# Fitting a two-helix minibinder to a glyoxalase

A proline sits between a leucine and a valine in a loop of our target, a glyoxalase from Alphaproteobacteria, forming a short nonpolar stretch near a helix with several charged side chains. Our starting point is a 73-residue minibinder that lays two helices across this site. Every structure and binding effect here comes from computation, and only experiments could confirm them.

Target: MADYNLSFSHLGFFVRDLDRMLAFYRDVLGFFLTDEGDLNGRQIRFLSRNPKEHHQIVLMTGRGADQPSTINQISFRVGGLGELKALHARLVAAGAEGLDPATHGNAWSLYFPDPEGNRIEVFADSEWYVSQPCKLPVDFTRSEADLRAEQLELCRSLPGFKPIGEWHAQMRKLMGMAEAGD

Starting binder: SELEDKYEEAREEARKKFRELYAEFQKKQDELLSKGGGKLSEKEREELREEFLEEFRAIFKEVLELRRELEAQ

In silico complex, binder last:
């Protein structure tokens, strides 16, 4: 059954305004332009924040003026709550609109649109698991210590509460993974 | 201890109030979305958010204070 390993690698999508979208992903989200060119009459830009990945995001011209996205959101993980709070503060200072700070119990998240209205999520993992779906407002201007204490009490008040490590162990069994290895 | 008993009692009371708040938040959000064709105005979204956060903090205030007292022991 496990005849191959499959993991997510990158997302490519069409844009209307390549320069504006490149500037956002580079200057706001911190991606680096790793390569660029023309592919079959469409301009293409390769972006990454990981030197071992030639690209994590690929922008290509060709999105129609009224073409909606069939992808609900594009999500990125940060290393922790402190980094997420820092991103939120940067976006507020830049006058970004549509910011939506939230907690899922399992994570803290910040949702916001890119320049073409694609829904972006940046999230940090929580210590807890609670049954999903769950999405509630959170105030990222509060201290990290307060946010962590509030998250614990919120999660303990919801169905399915357990430490995230117990959830991970359950998922390893479900997915047929025998042991954690390097 | 008496402090541990107070903490657990306060937590159970907060849990009940929080579950009511969560249900009310979801209901109000659904009603507003239905009236707005699947969208909330910026004003509606911010008001709903502020109401939730205010009540959330009030519900857990005593629990968090008692927890800090327990940790100081």
């Amino acid at each position: 059954m496990a005849d191959y390993n499959l993991s997510f690698s990158h997302l490519g999508f069409f844009v209307r305004d390549l320069d504006r979208m490149l500037a956002f992903y580079r200057d706001v989200l911190g991606f680096f332009l790793t390569d660029e060119g023309d592919l079959n009459g469409r301009q293409i830009r390769f972006l990454s924040r990981n030197p071992k990945e030639h690209h994590q995001i690929v922008l290509m011209t060709g999105r129609g003026a009224d073409q909606p996205s069939t992808i609900n959101q594009i999500s990125f993980r940060v290393g922790g709550l402190g980094e997420l709070k820092a991103l939120h503060a940067r976006l507020v200072a830049a006058g970004a609109e549509g910011l939506d700070p939230a907690t899922h119990g399992n994570a803290w998240s910040l949702y916001f649109p890119d320049p073409e209205g694609n829904r972006i999520e940046v999230f940090a993992d929580s210590e807890w698991y609670v049954s999903q779906p769950c999405k509630l407002p959170v105030d990222f201007t509060r201290s990290e210590a307060d946010l962590r204490a509030e998250q614990l009490e919120l999660c303990r008040s919801l169905p399915g509460f357990k430490p995230i490590g117990e959830w991970h162990a359950q998922m390893r069994k479900l997915m047929g993974m025998a042991e954690a290895g390097d | 201890s008496e402090l541990e008993d107070k903490y657990e009692e306060a937590r159970e009371e907060a849990r009940k109030k929080f579950r009511e708040l969560y249900a009310e938040f979801q209901k109000k959000q659904d009603e507003l979305l239905s009236k707005g064709g699947g969208k909330l105005s910026e004003k509606e979204r911010e008001e709903l958010r502020e109401e939730f956060l205010e009540e959330f903090r009030a519900i857990f205030k005593e629990v968090l204070e008692l927890r800090r007292e327990l940790e100081a022991q």

The proline is the target's P137, and the nearby helix includes A149, E150, E153, L154, R156 and S157. All swaps are in the binder. Each design is made from, and compared with, the incumbent, meaning the best design so far.

## 1. F60L

The binder's F60, on helix 2, packs against the target's E153. Leucine here is predicted to be harmless, though no advance, and the starting design remains the incumbent. L60 reaches both E150 and E153, while the binder's Y7 loses its hydrogen bonds to E153 and R156. An aliphatic side chain apparently covers the glutamate stems about as well as a ring.

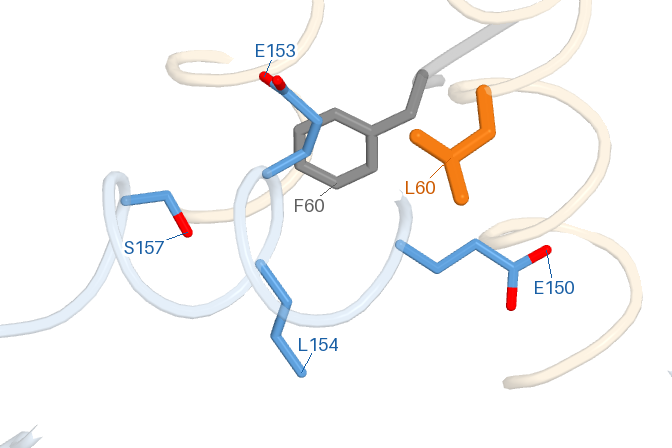
F60L near the target's E150 and E153, with the old side chain gray, the new one orange and target residues blue. In every panel, a dashed line is a polar contact in that particular model; the description keeps to bonds found in a majority of the models.

## 2. F52L

F52, also on helix 2, rests on the target's L136 and P137. With leucine in its place, the modelled interface deteriorates sharply, and no reliable pose emerges. Since leucine is also hydrophobic, the loss probably reflects size and shape: a flat aromatic face suits a proline ring particularly well.

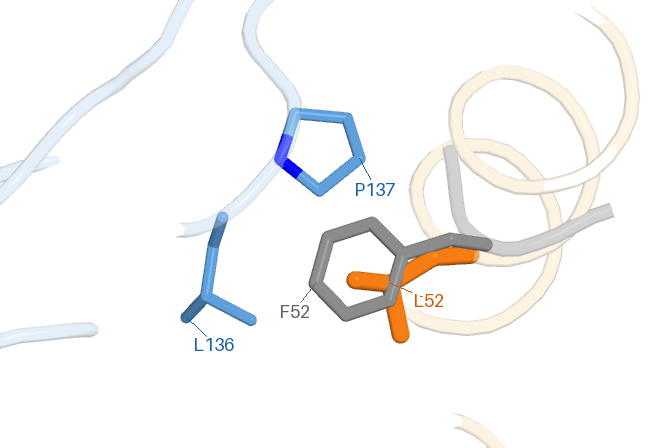
F52L laid onto the earlier design's pose, beside the target's L136 and P137.

## 3. F25E

The binder's F25 meets the same L136 and P137 from helix 1. The modelled interaction gets weaker with glutamate, which makes no lasting contact with the target. A carboxylate prefers water to this nonpolar patch, so the ring's packing is presumably lost with nothing in return.

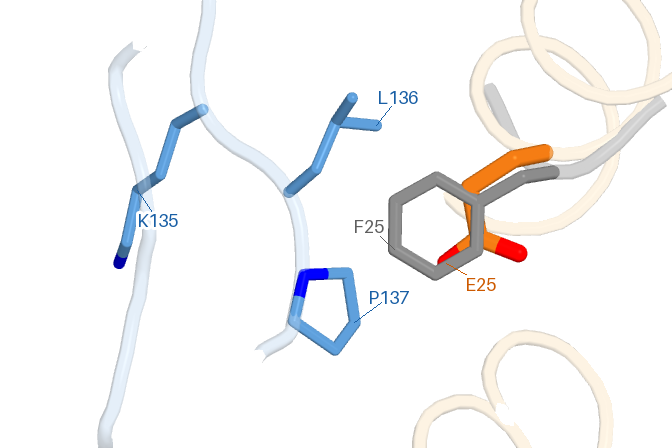
F25E beside the target's K135, L136 and P137.

## 4. R15E + F56Y + F60Y

All these positions face the target helix: R15 lies against S157, F56 against E150 and L154, and F60 against E153. The combination is predicted to be very harmful, leaving no dependable placement for the binder. The added hydroxyls may be hard to accommodate, or the charge reversal may matter, but we cannot separate the effects.

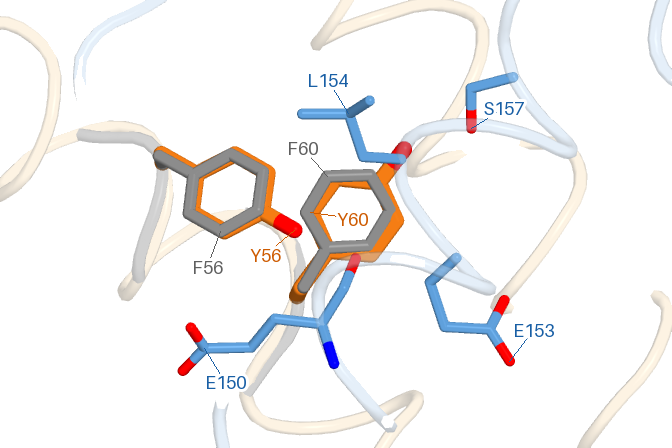
F56Y + F60Y laid onto the earlier design's pose, near the target's E150, E153 and L154.

## 5. R49M

On helix 2, R49 hydrogen-bonds to the backbone of the target's P101 and V138 and packs against P101 and P137. Methionine leaves the modelled interface about as good as before, and the incumbent stands. M49 keeps the proline packing without the hydrogen bonds, and the binder's L53 now touches D139. Those bonds seem to offer little net benefit, perhaps because they only replace bonds to water.

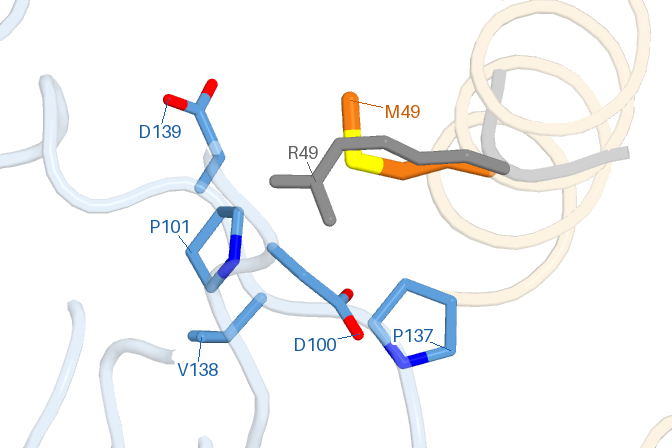
R49M near the target's P101, P137 and V138.

## 6. R15G + R19L + R45E

The binder's R15 touches the target's S157, R19 hydrogen-bonds to that serine's backbone and leans on P159, and R45 grazes G98 and L99. Replacing them together is predicted to be harmless, with no gain to carry forward. G15 just brushes S157, L19 packs against it, and E45 finds no regular partner. These arginines look dispensable in the starting design, although compensation among the swaps is possible.

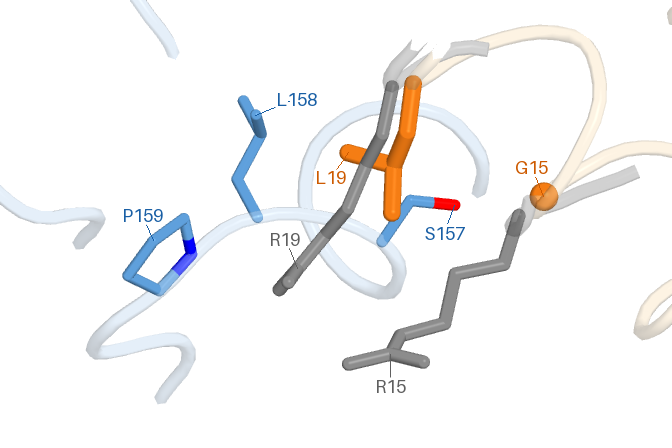
R19L + R15G beside the target's S157, L158 and P159.

## 7. R45W + R49F + F60L

Here the swaps replace R45, which skims the target's G98 and L99; R49, which engages P101, P137 and V138; and F60, which lies on E153. The modelled interaction gets much weaker. W45 has no stable contact, F49 retains only P137, and L60 covers E150 and E153 as before. F60L was neutral alone, so suspicion falls on the new aromatics, either or both of which may be too bulky beside the target's loops.

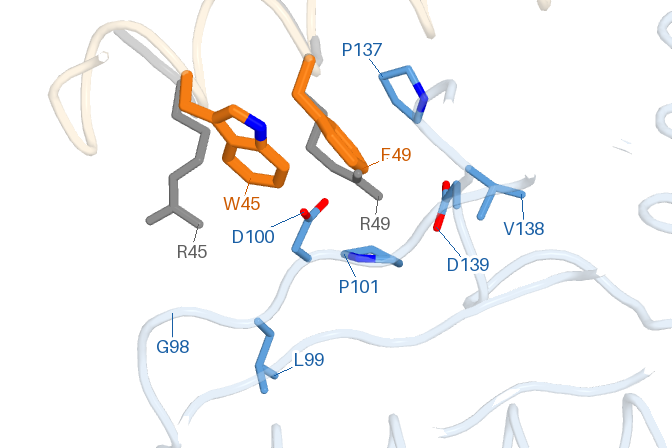
R49F + R45W near the target's G98, L99, P101 and P137.

## 8. R11Q + L53Y + V63E

In the incumbent, R11 lies against the target's R156 despite their like charges, L53 packs on P137 and V138, and V63 touches E153. After these swaps the modelled interface deteriorates so badly that the binder has no trustworthy pose. Tyrosine might crowd the loop, and E63 would bring negative charge toward E153, but neither explanation is tested alone.

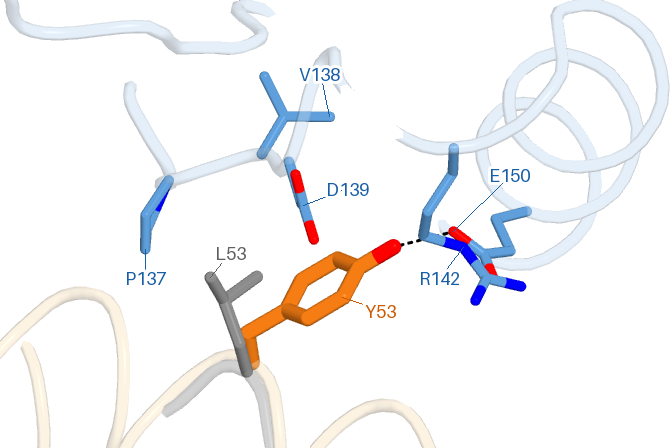
L53Y near the target's P137, V138 and D139.

## 9. R49A

This swap trims R49 to a methyl group, removing the arm that reaches the target's P101 and the V138 backbone. It is predicted to be helpful, and the design becomes the incumbent. A49 still touches P137, and the binder's E42 gains a hydrogen bond to the backbone of G98. Given that methionine was neutral and phenylalanine appeared in a much poorer design, small size is the likely advantage, perhaps letting helix 2 settle against the loops.

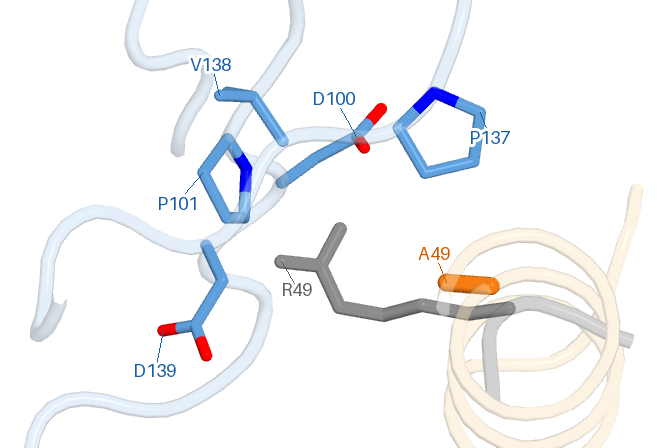
R49A near the target's P101, P137 and V138.

## 10. R11Y + R19Y + V63Y

Tyrosines replace R11, which lies on the target's R156; R19, which bonds to the S157 backbone; and V63, which touches E153. The set is predicted to be severely harmful, and the model offers no convincing pose. Added bulk along the target helix could prevent seating, though no single ring can be blamed.

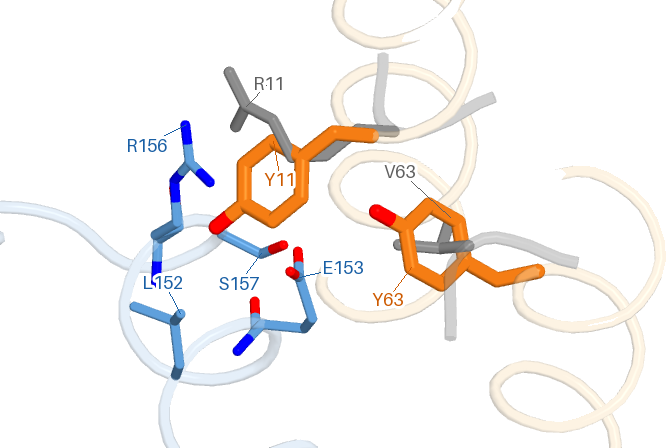
R11Y + V63Y laid onto the earlier design's pose, near the target's E153 and R156.

## 11. Y7K + R45N + F60Y

The binder's Y7 hydrogen-bonds to the target's E153 and R156, and F60 rests on E153. In the present incumbent, R45 forms a salt bridge with D100. With these swaps, the modelled interaction gets far weaker. Neither K7 nor N45 holds a contact, while Y60 spreads over A149, E150 and E153, and the binder's F18 leaves L154. The lost polar contacts may contribute. F60Y has also now appeared in two much poorer designs, though never alone.

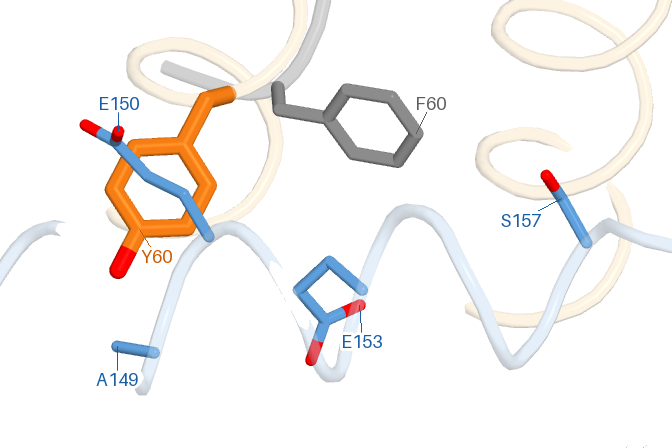
F60Y beside the target's A149, E150 and E153.

## 12. F56Q

F56 packs against the target's E150 and L154. Glutamine leaves the modelled interaction essentially unchanged, so we keep the incumbent. Q56 only grazes those residues, but the binder's F60 now reaches L154 and R67 touches L152, while R57 loses a salt bridge to D139. Neighbors may be making up for the missing ring, which evidently matters less than the one at 52.

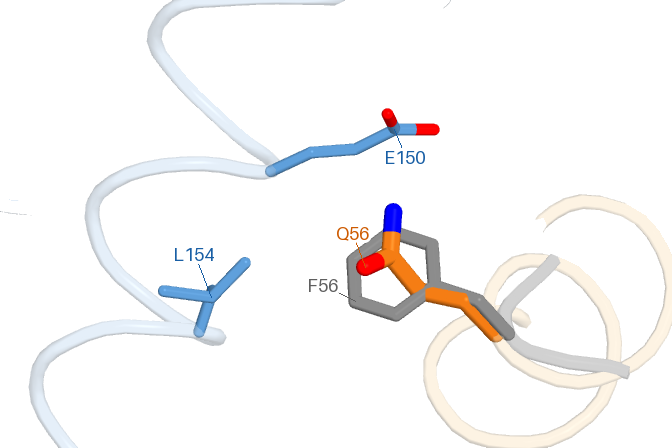
F56Q beside the target's E150 and L154.

## 13. E8I + R45K + F56L

Before these swaps, E8 is only just in touch with the target's R156, R45 pairs with D100, and F56 covers E150 and L154. The modelled interface deteriorates. I8 and K45 make no persistent contact, L56 keeps only E150, and the binder's E42 loses its bond to G98. Since position 56 tolerated glutamine, the loosened hold on G98 and D100 is a plausible cause, though not an isolated one.

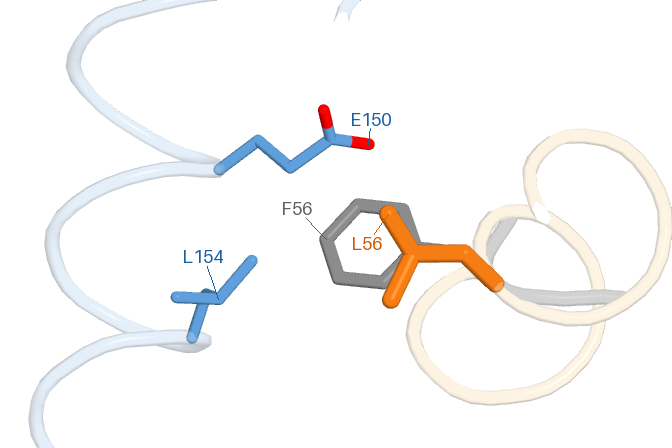
F56L beside the target's E150 and L154.

## 14. Y7L + R11N + F52L

The binder's Y7 bonds to the target's E153 and R156, R11 lies along R156, and F52 covers L136 and P137. This combination is predicted to be strongly harmful. N11 gains a hydrogen bond to E153, but L7 loses touch with the target and L52 keeps only P137. F52L caused a large loss alone and could well explain this one too.

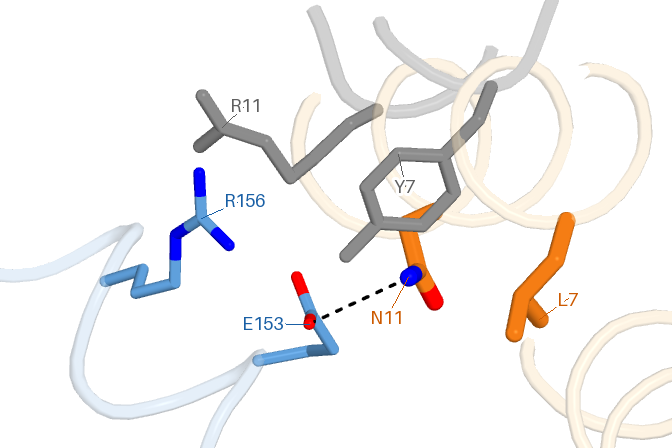
R11N + Y7L near the target's E153 and R156.

## 15. F25E + E42V + F60L

F25 sits on the target's L136 and P137, E42 bonds to the G98 backbone close to the like-charged E97, and F60 touches E153. Here the modelled interaction gets weaker. E25 and V42 both lack stable contacts, and L60 again spans E150 and E153. The result resembles that of F25E alone, so uncovering the nonpolar loop is probably explanation enough.

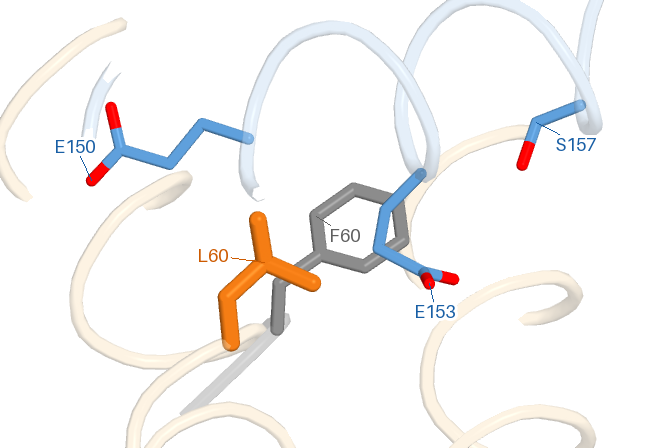
F60L beside the target's E150, E153 and S157.

## 16. L53G

L53 fits against the target's P137 and V138. When glycine takes over, the modelled interface deteriorates greatly. G53 has no steady contact, and the binder's R57 loses its salt bridge to D139. The swap likely leaves a hydrophobic gap, and glycine may also destabilize helix 2. The benefit of trimming position 49 does not extend to this residue one turn away.

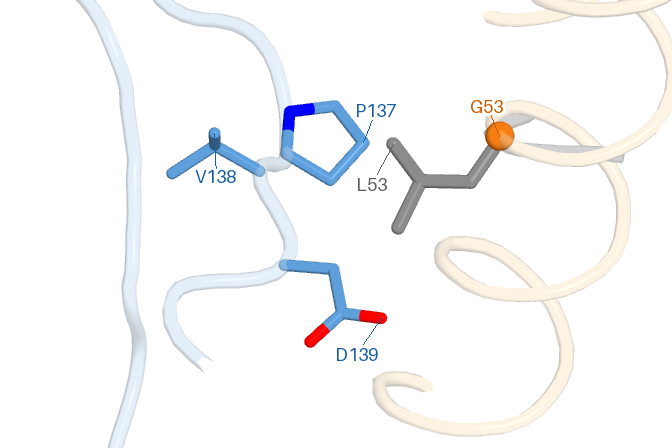
L53G beside the target's P137, V138 and D139.

## 17. Y7F + F18L + Y22R

These swaps all fall on helix 1, where Y7 bonds to the target's E153 and R156, F18 contacts L136, L154, S157 and L158, and Y22 packs on L136 and L158. Together they are predicted to be harmless, without displacing the incumbent. F7 has no regular contact and L18 keeps only L154. R22 preserves the tyrosine's packing, presumably through its long aliphatic stem. The hydrogen bonds from Y7 appear expendable.

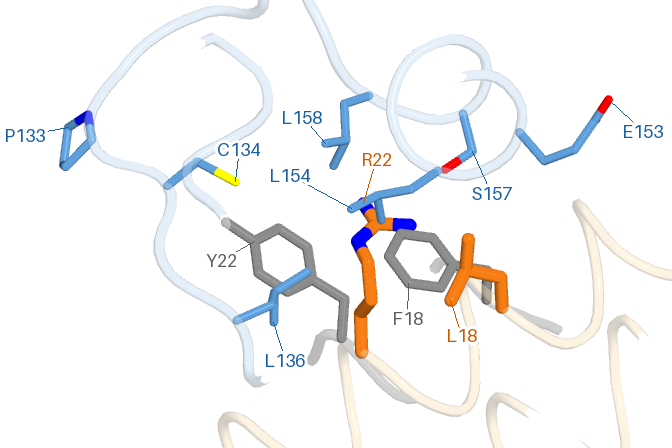
Y22R + F18L near the target's L136, L154 and L158.

## 18. F18L + F60L + L64F

F18 lies between the target's L136 and the L154, S157 and L158 cluster, while F60 touches E153 and L64 touches A149. The modelled interface improves, making this the new incumbent. L18 now packs on E153 and S157, L60 on E150 and E153, and F64 on A149, E150 and E153. The binder's Y7 again loses its hydrogen bonds. Smaller side chains at 18 and 60 with a larger one at 64 may fit the target helix better. Both leucines have appeared in neutral designs, which hints at a role for F64, but only the combination has shown a gain.

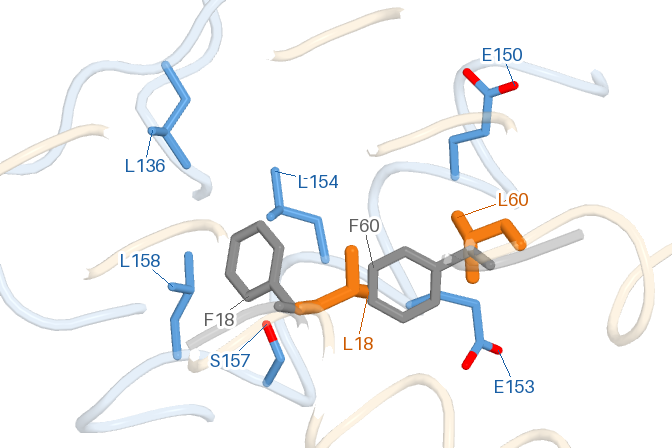
F18L + F60L near the target's E150, E153 and S157.

## What this target wants from a binder

The best design overall is design 18, carrying F18L + R49A + F60L + L64F. Its interface is modelled with confidence, and it is predicted to bind better than the starting design.

Final binder: SELEDKYEEAREEARKKLRELYAEFQKKQDELLSKGGGKLSEKEREELAEEFLEEFRAILKEVFELRRELEAQ

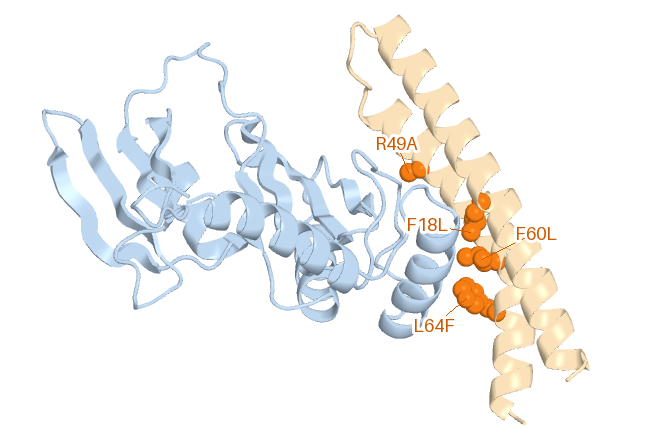
The final complex, with the target pale blue, the binder pale orange and the side chains that differ from the start as orange spheres.

Above all, the predictions favor hydrophobic cover for the target's L136, P137 and V138. The binder's F25, F52 and L53 carry this part of the interface: keep rings at 25 and 52 and a substantial aliphatic side chain at 53. Next to them, position 49 does best as a small alanine.

Along the target helix, the predictions favor L18, L60 and F64 as a set, packing against A149, S157 and the glutamates E150 and E153. Positions 22 and 56 are more forgiving, accepting arginine and glutamine respectively. Around these contacts, the final model has salt bridges from the binder's R11, R45 and R57 to the target's E153, D100 and D139, although their individual worth is untested. The hydrogen bonds from Y7 and R49 can be given up.

The clearest things to avoid are glutamate at 25, leucine at 52 and glycine at 53, each predicted to be harmful alone. With less certainty, since they came only in combinations, the predictions also discourage bulky aromatics at 45 and 49 and new tyrosines at the interface.